The binder covers a largely hydrophobic surface of a bilaterian adenine phosphoribosyltransferase, where the enzyme's N-terminal helices meet its C-terminal strand. The binder has 64 residues and presents two helices to this surface. All structures and outcomes here are computed: plausible, but untested by experiment.

Target sequence: MVASRHVLRDIFSVLNTPSAARDLVSLLESHIHEKCPQVDVFVGLESRGFLFGLPLSTSFFKPFIPIRKKGKLPGKTKEVSFKLEYGEDVFEIQAESIKPGQCVVILDDLLATGGSLKAANELVSSMGGTVGLNLVCIELKDLQGRNNITSPVQSVLQL

Starting binder: DDDDDDFRRRRRRLRLRILRLILRKLKKELRHVEESGDDNEEEIEELRRMIRKVRRKIREVAAE

Predicted complex (target, then binder):
Amino acid sequence: MVASRHVLRDIFSVLNTPSAARDLVSLLESHIHEKCPQVDVFVGLESRGFLFGLPLSTSFFKPFIPIRKKGKLPGKTKEVSFKLEYGEDVFEIQAESIKPGQCVVILDDLLATGGSLKAANELVSSMGGTVGLNLVCIELKDLQGRNNITSPVQSVLQL
Amino acid sequence: DDDDDDFRRRRRRLRLRILRLILRKLKKELRHVEESGDDNEEEIEELRRMIRKVRRKIREVAAE
Repeated sequence: MVASRHVLRDIFSVLNTPSAARDLVSLLESHIHEKCPQVDVFVGLESRGFLFGLPLSTSFFKPFIPIRKKGKLPGKTKEVSFKLEYGEDVFEIQAESIKPGQCVVILDDLLATGGSLKAANELVSSMGGTVGLNLVCIELKDLQGRNNITSPVQSVLQL
Repeated sequence: DDDDDDFRRRRRRLRLRILRLILRKLKKELRHVEESGDDNEEEIEELRRMIRKVRRKIREVAAE
């Protein structure tokens, strides 16, 4: 389980081919236009979710807000704890980065069990935001992680 | 209609490219784990299972 997830999270080879990277961003844009055209804010999970956040932010002319592990963001933050296969983790977001009523697209590279993505949804909701779409590159269908997510989920590739 | 077909072909090409890249990396990782020692049987079986799943997915996407 762990060894194959390590490989599945390695997207550097896609980024090494500019035409493939452009096509991936274009596909993500198409999903957003279809499923969450009202997006106000992009939120990306550390660290590979950040890779998609900037191009999408510039393309849609909307802010990009990072979620990071505890202790990495300056200023006042909101936190959420969640369980991993090997312990717990804490995610943070800057406290005033999302305004009540904003529609949010959450970005990450992989949906496995859904723990990190669920935690990100809780953070956004705690700030009064509404998650309109969770957008990931790869989804591991057998782990049924999308069942832990009450807002819409779209993946580029389902394994 | 022509734009939709072109988009679907580009999407299929991209997904196959990602799948083939993943397959290559899984095979490389399997070789590394097999060469490293005896305490890796669960990891080896997981990698082999994922390789089979990715190969199956490649056939499915290629046939779309």

Each mutant is made from, and compared with, the template, meaning the best design so far. Its substitutions, all in the binder, are carried forward only if it becomes the new template.

## L19R + L21R

In helix 1, binder Leu19 rests on target Leu157, and binder Leu21 on target Ser13 and Val14. Relative to the template, L19R + L21R is likely very detrimental to binding. The mutant cannot be placed reliably on the target. Putting charges against hydrophobic side chains is probably costly, though either arginine could be responsible.

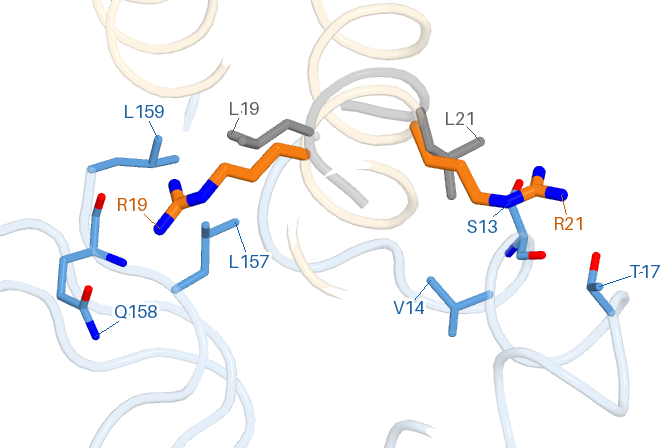
L19R + L21R laid onto the template's pose near target Ser13, Val14 and Leu157, with old side chains gray, new ones orange and target residues blue. Throughout, dashed lines are the polar contacts of just the one model drawn; a bond that most other predictions lack is treated as absent in the text.

## I22M + K57Q

Binder Ile22 touches target Leu8, while Lys57, in helix 2, lies against target Leu159 and hydrogen-bonds to the backbone of target Gln158. The mutant is predicted to perform worse than the template. Met22 additionally reaches target Ile138 and Leu159, but Gln57 lacks the hydrogen bond. That loss may outweigh the added packing, or the site may prefer isoleucine's shape.

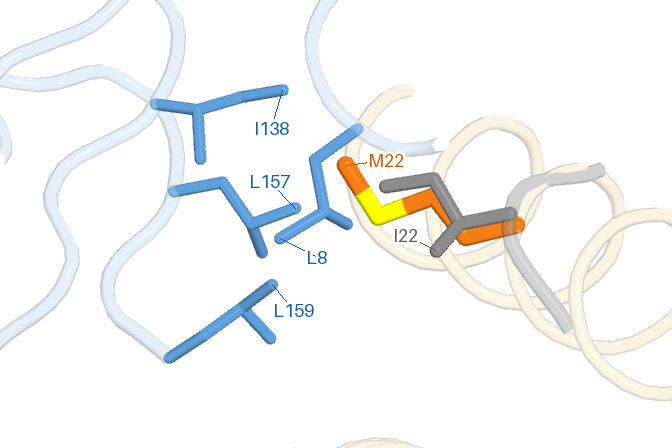
I22M beside target Leu8, Ile138 and Leu159.

## I22W + K25I

Binder Ile22 sits on target Leu8. Binder Lys25 lies along target Val7, forms a salt bridge with Asp10 and hydrogen-bonds to Ser13. Against the template, I22W + K25I likely loses heavily on binding. Trp22 extends to target Ile138 and Leu159, while Ile25 only grazes lysine's former partners. Lost polar bonds and an oversized ring are both plausible causes.

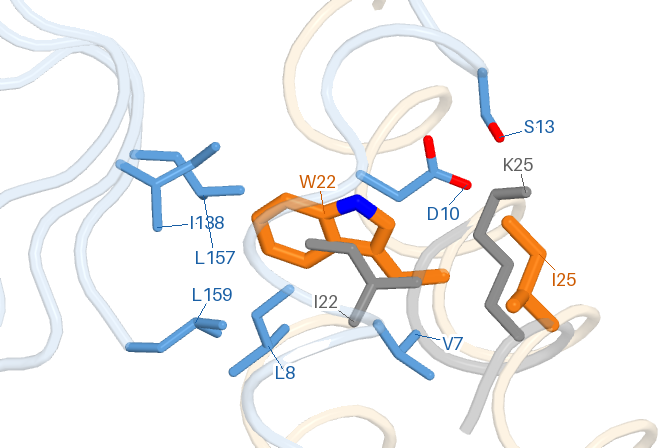
I22W + K25I among target Val7, Leu8, Asp10, Ser13, Ile138 and Leu159.

## E29L + K53G

Binder Glu29 touches target Val7, and binder Lys53 pairs with target Asp142 while resting on Leu159. The substitutions make the predicted interaction weaker than the template's. Leu29 shifts to target Ser4, Gly53 makes no lasting contact, and binder Glu46 trades its hydrogen bond to target Ser4 for a salt bridge with Arg5. Glycine may hurt both by removing a charge pair and by loosening helix 2.

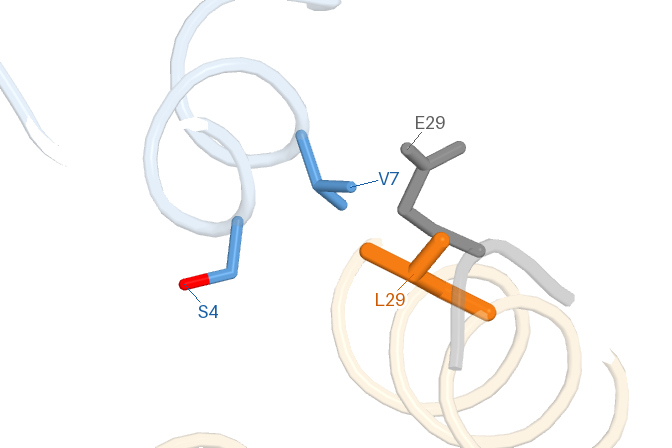
E29L beside target Ser4 and Val7.

## R15K + V54Y

Binder Arg15 hydrogen-bonds to target Gln158 and the backbone of Val156, and binder Val54 touches target Leu159. The predicted effect on binding, judged against the template, is a large reduction. No dependable bound arrangement emerges. Lysine keeps the charge but may not reproduce arginine's branched hydrogen bonding, and tyrosine may be too large for valine's place.

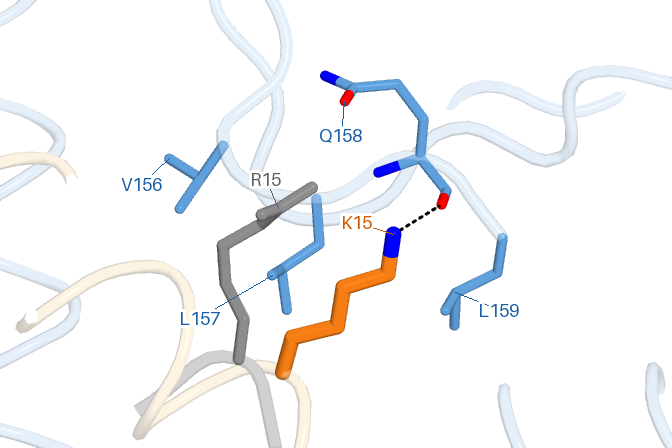
R15K beside target Val156, Leu157, Gln158 and Leu159.

## L14F + L19I

Binder Leu14 nestles against target Ala20, Asp23 and Leu24, and binder Leu19 against target Leu157. This mutant is a weaker predicted hit than the template. Phe14 spreads onto target Val14, Leu27 and Val156 as well, and Ile19 still meets Leu157. The contacts do not explain the decline, though the ring may crowd its site.

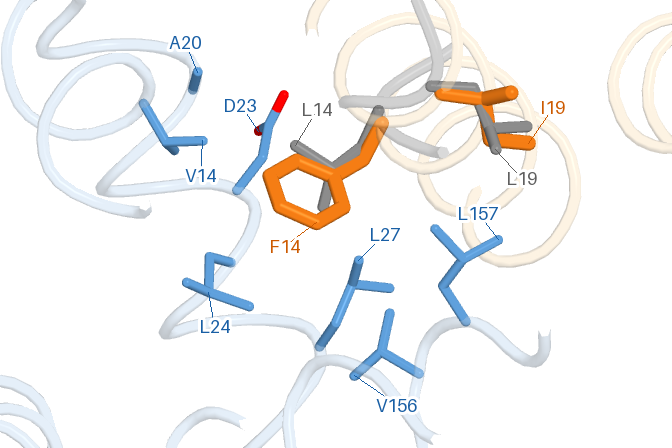
L14F + L19I with target Val14, Ala20, Asp23, Leu24, Leu27, Val156 and Leu157.

## I18M + E46D

Binder Ile18 touches target Leu157, and binder Glu46, in helix 2, hydrogen-bonds to target Ser4. I18M + E46D is likely beneficial for binding, and becomes the template. Met18 covers target Val156 as well as Leu157. Asp46 keeps the Ser4 bond and adds hydrogen bonds to the backbone of target Ala3 and Ser4. The shorter carboxylate seems well placed to cap the start of that helix, where backbone amides lack partners, while flexible methionine may fit the strand better. Their contributions cannot be separated.

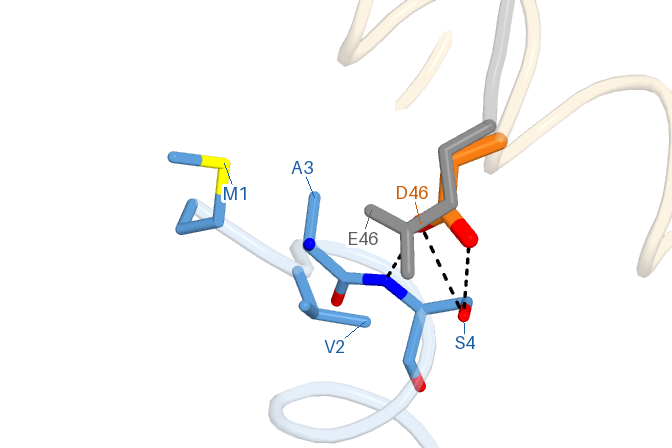
E46D beside target Met1, Val2, Ala3 and Ser4.

## L14Y + L19I

Binder Leu14 now contacts target Ala20, Asp23, Leu24 and Leu27, with binder Leu19 still on target Leu157. The mutant is predicted to perform far worse than the template. Both new residues keep those partners, so the contacts offer little explanation. As with phenylalanine, ring size may matter, and burying a hydroxyl could add a penalty. However, L19I accompanies both aromatics and could be at fault.

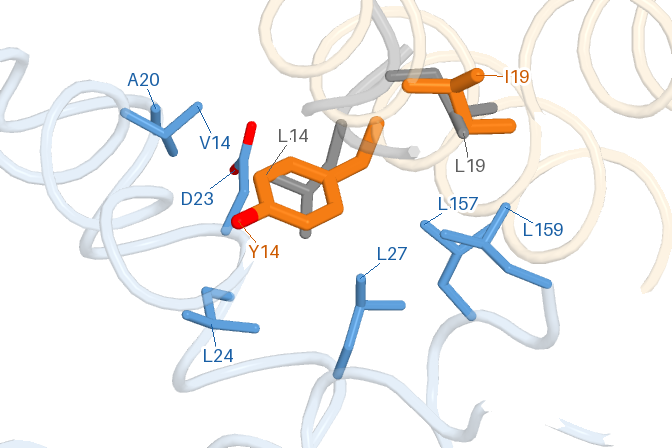
L14Y + L19I with target Ala20, Asp23, Leu24, Leu27 and Leu157.

## K25T + D46L

Binder Lys25 touches target Val7 and pairs with Asp10, while binder Asp46 hydrogen-bonds to target Ala3 and Ser4. Against the template, K25T + D46L likely loses on binding. Thr25 retains only target Val7, and Leu46 simply rests on target Met1 and Ser4. Nonpolar contact apparently fails to replace the salt bridge and helix cap.

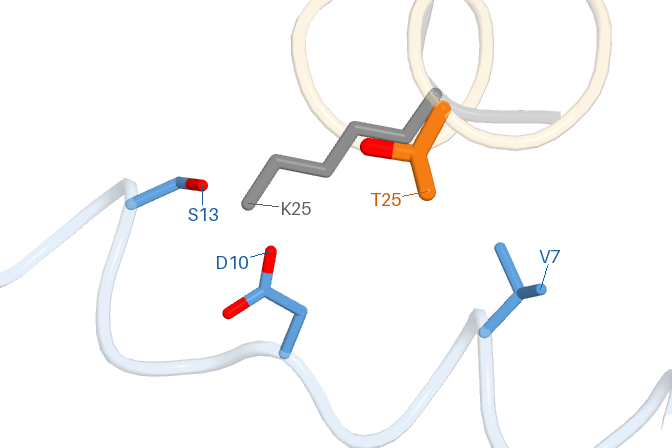
K25T beside target Val7, Asp10 and Ser13.

## R11F + D46T

Binder Arg11 lies against target Leu27, and binder Asp46 caps the target's first helix. The pair makes the modelled interaction weaker than the template's. Phe11 touches target Ser26 and Leu27, but Thr46 hardly reaches target Ser4, and binder Phe7 leaves Leu27. Losing the cap is a likely cause, although the new ring may also disturb its neighbor.

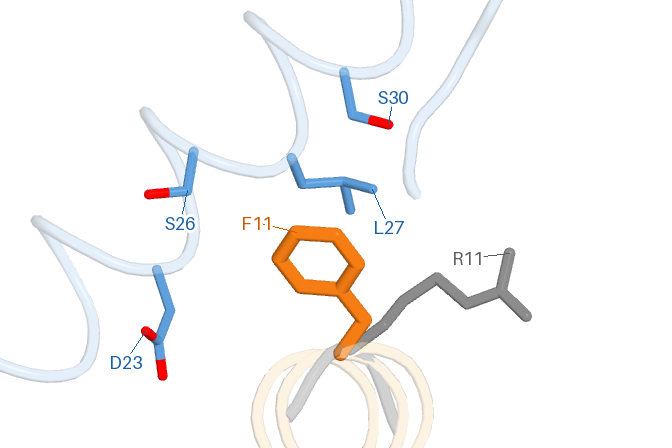
R11F near target Asp23, Ser26, Leu27 and Ser30.

## R10L + L14V

Binder Arg10 only brushes target Ser26, and binder Leu14, a helical turn along, contacts target Ala20, Asp23, Leu24 and Leu27. The predicted effect on binding is an improvement, and this mutant becomes the template. Leu10 settles onto target Asp23, Ser26 and Leu27, while Val14 gives up only Ala20. Binder Phe7 gains target His31, and binder Met18 gains target Cys137. A new hydrophobic contact beside a smaller side chain may seat helix 1 better, though neither substitution is tested alone.

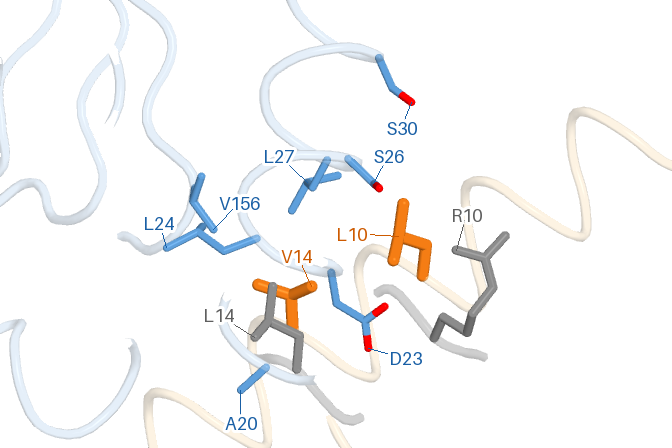
R10L + L14V with target Ala20, Asp23, Leu24, Ser26 and Leu27.

## L21H + L26A

Binder Leu21 touches target Ser13 and Val14, and binder Leu26 touches target Ser4 and Val7. The mutant is a predicted hit comparable to the template, which is retained. His21 keeps leucine's partners and hydrogen-bonds to the backbone of target Asp10, a bond that binder Lys25 loses. Ala26 scarcely meets target Val7. Both positions may be tolerant, or the effects may cancel.

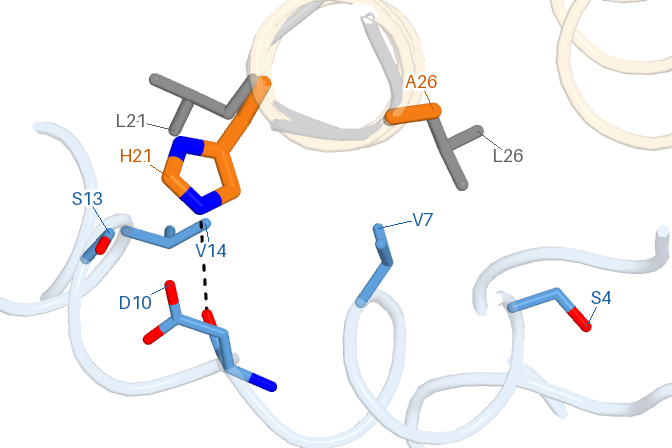
L21H + L26A beside target Ser4, Val7, Asp10, Ser13 and Val14.

## F7V + M50L

Binder Phe7 covers target Leu27, Ser30 and His31, and binder Met50 reaches target Ser4 and Leu8. Relative to the template, F7V + M50L is likely detrimental to binding. Val7 of the binder just skims target Ser30, and Leu50 just skims target Ser4. Binder Asp46 also loses its bond to the Ser4 backbone. Both replacements probably lack the necessary reach.

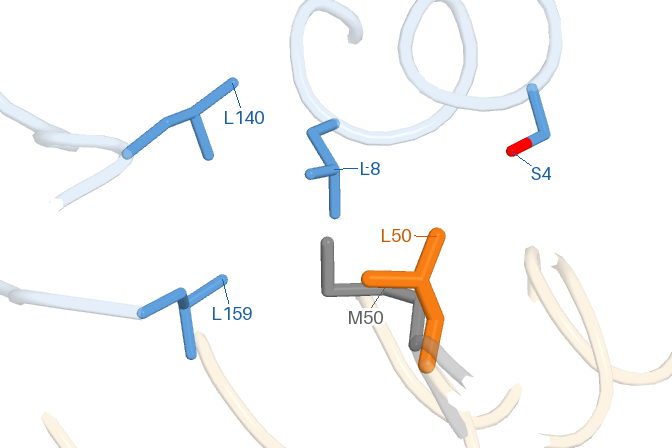
M50L near target Ser4, Leu8, Leu140 and Leu159.

## R11E + M50L

Binder Arg11 rests on target Leu27, and binder Met50 on target Ser4 and Leu8. The mutant is predicted to perform worse than the template. Glu11 keeps target Leu27, whereas Leu50 holds only Leu8, and binder Asp46 again loses the Ser4 backbone bond. The repetition suggests that methionine supports this corner, although placing glutamate near target Asp23 could also cost something.

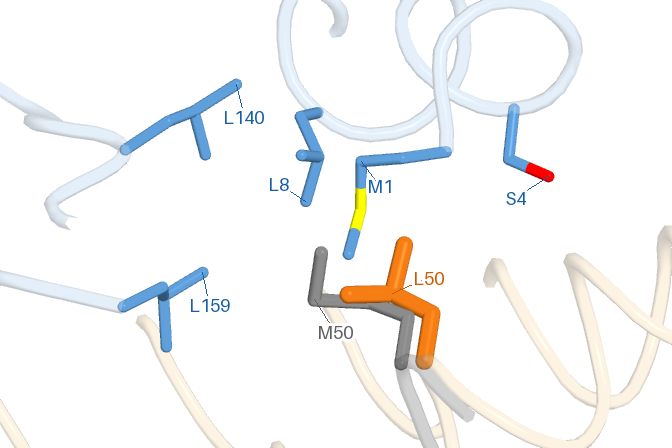
M50L with target Met1, Ser4, Leu8, Leu140 and Leu159.

## R15M + K53F

Binder Arg15 hydrogen-bonds to target Val156 and Gln158, and binder Lys53 contacts target Asp142 and Leu159. Against the template, R15M + K53F likely loses badly on binding. Met15 lies on target Leu157 and Phe53 on Leu159, but the hydrogen bonds and salt bridge are gone. Together with the earlier mutants at these positions, this suggests that polar anchors matter around the target's C terminus.

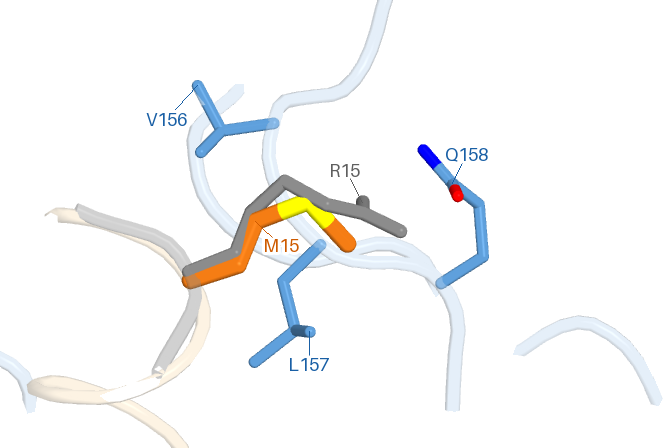
R15M beside target Val156, Leu157 and Gln158.

## D1H + L21H

Binder Asp1 has no persistent target contact, and binder Leu21 touches target Ser13 and Val14. The predicted interaction is neither stronger nor weaker, so the template stays. His1 remains free, while His21 keeps both partners and hydrogen-bonds to target Ser13. Position 21 thus appears to accept histidine, probably because its surroundings are partly polar.

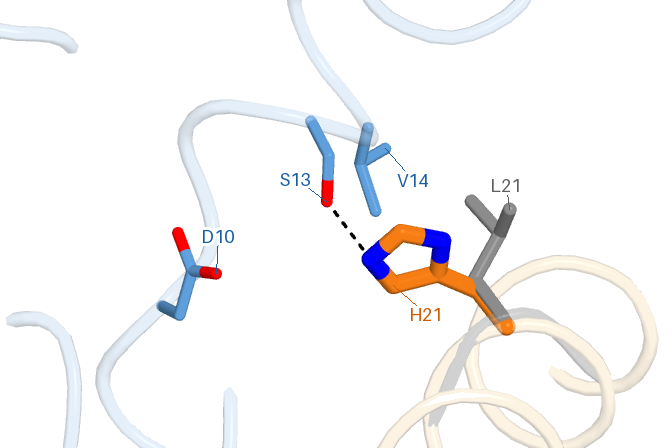
L21H beside target Asp10, Ser13 and Val14.

## L10R + D46G

Binder Leu10 lies on target Asp23, Ser26 and Leu27, and binder Asp46 touches target Val2 and bonds to Ala3 and Ser4. The computed effect on binding, judged against the template, is a reduction. Arg10 exchanges its packing for a hydrogen bond to target Ser30, and Gly46 makes only marginal contact with target Met1. Either the lost hydrophobic cover or the missing cap could account for this.

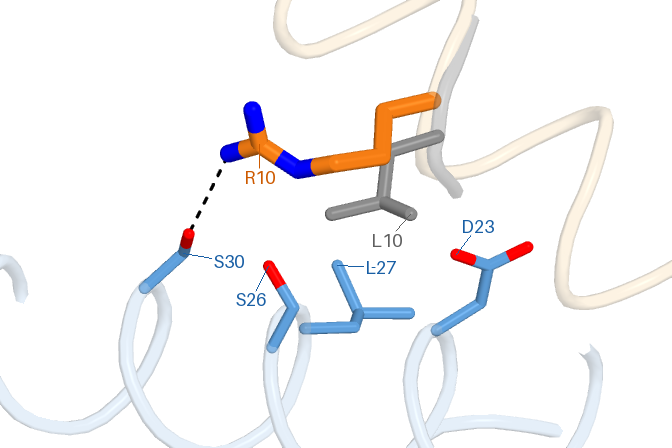
L10R near target Asp23, Ser26, Leu27 and Ser30.

## D2L + R56K

Neither Asp2 nor Arg56 of the binder stays in contact with the target. The mutant is a predicted hit on par with the template, which is kept. Leu2 glances off target Ser30 and Lys56 remains free, so both probably lie too far from the interface to matter.

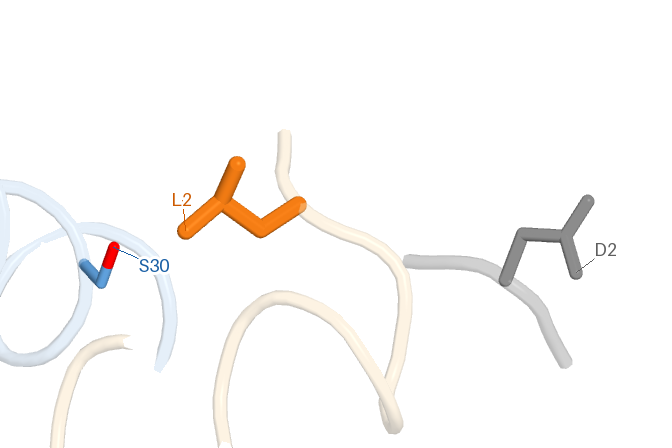
D2L near target Ser30, with the old binder laid onto the new pose.

## The best design

The best design carries R10L + L14V + I18M + E46D. It is predicted to bind better than the starting binder, with a confidently modelled interface.

Final binder: DDDDDDFRRLRRRVRLRMLRLILRKLKKELRHVEESGDDNEEEIEDLRRMIRKVRRKIREVAAE

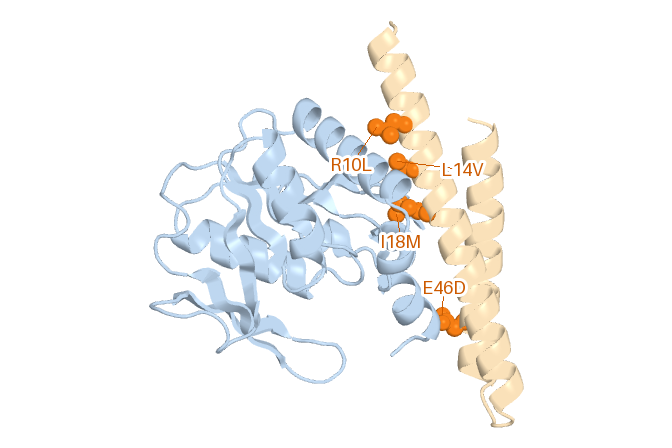
The final complex, with the target pale blue, the binder pale orange and side chains that differ from the start as orange spheres.

## What the target wants

The predictions favor well-fitted hydrophobic side chains bordered by specific polar bonds, though paired substitutions leave individual roles inferred. On the binder, they favor Phe7, Leu10 and a compact Val14 around target Leu27; Met18 and Leu19 on the target's C-terminal strand; and Ile22 and Met50 against target Leu8.

The favored polar anchors are binder Arg15 for target Val156 and Gln158, Lys25 for target Asp10, Asp46 for the start of the target's first helix, Lys53 for target Asp142, and Lys57 for the target's Gln158 backbone. Binder positions 1, 2 and 56 appear permissive, position 21 accepts histidine, and position 26 may accept alanine.

The predictions argue against replacing those anchors with nonpolar residues, shortening the reach of binder positions 7 and 50, putting arginines at 19 and 21 together, and adding aromatic bulk at 14, 22 or 54. On this surface, touching more target residues does not by itself improve predicted binding.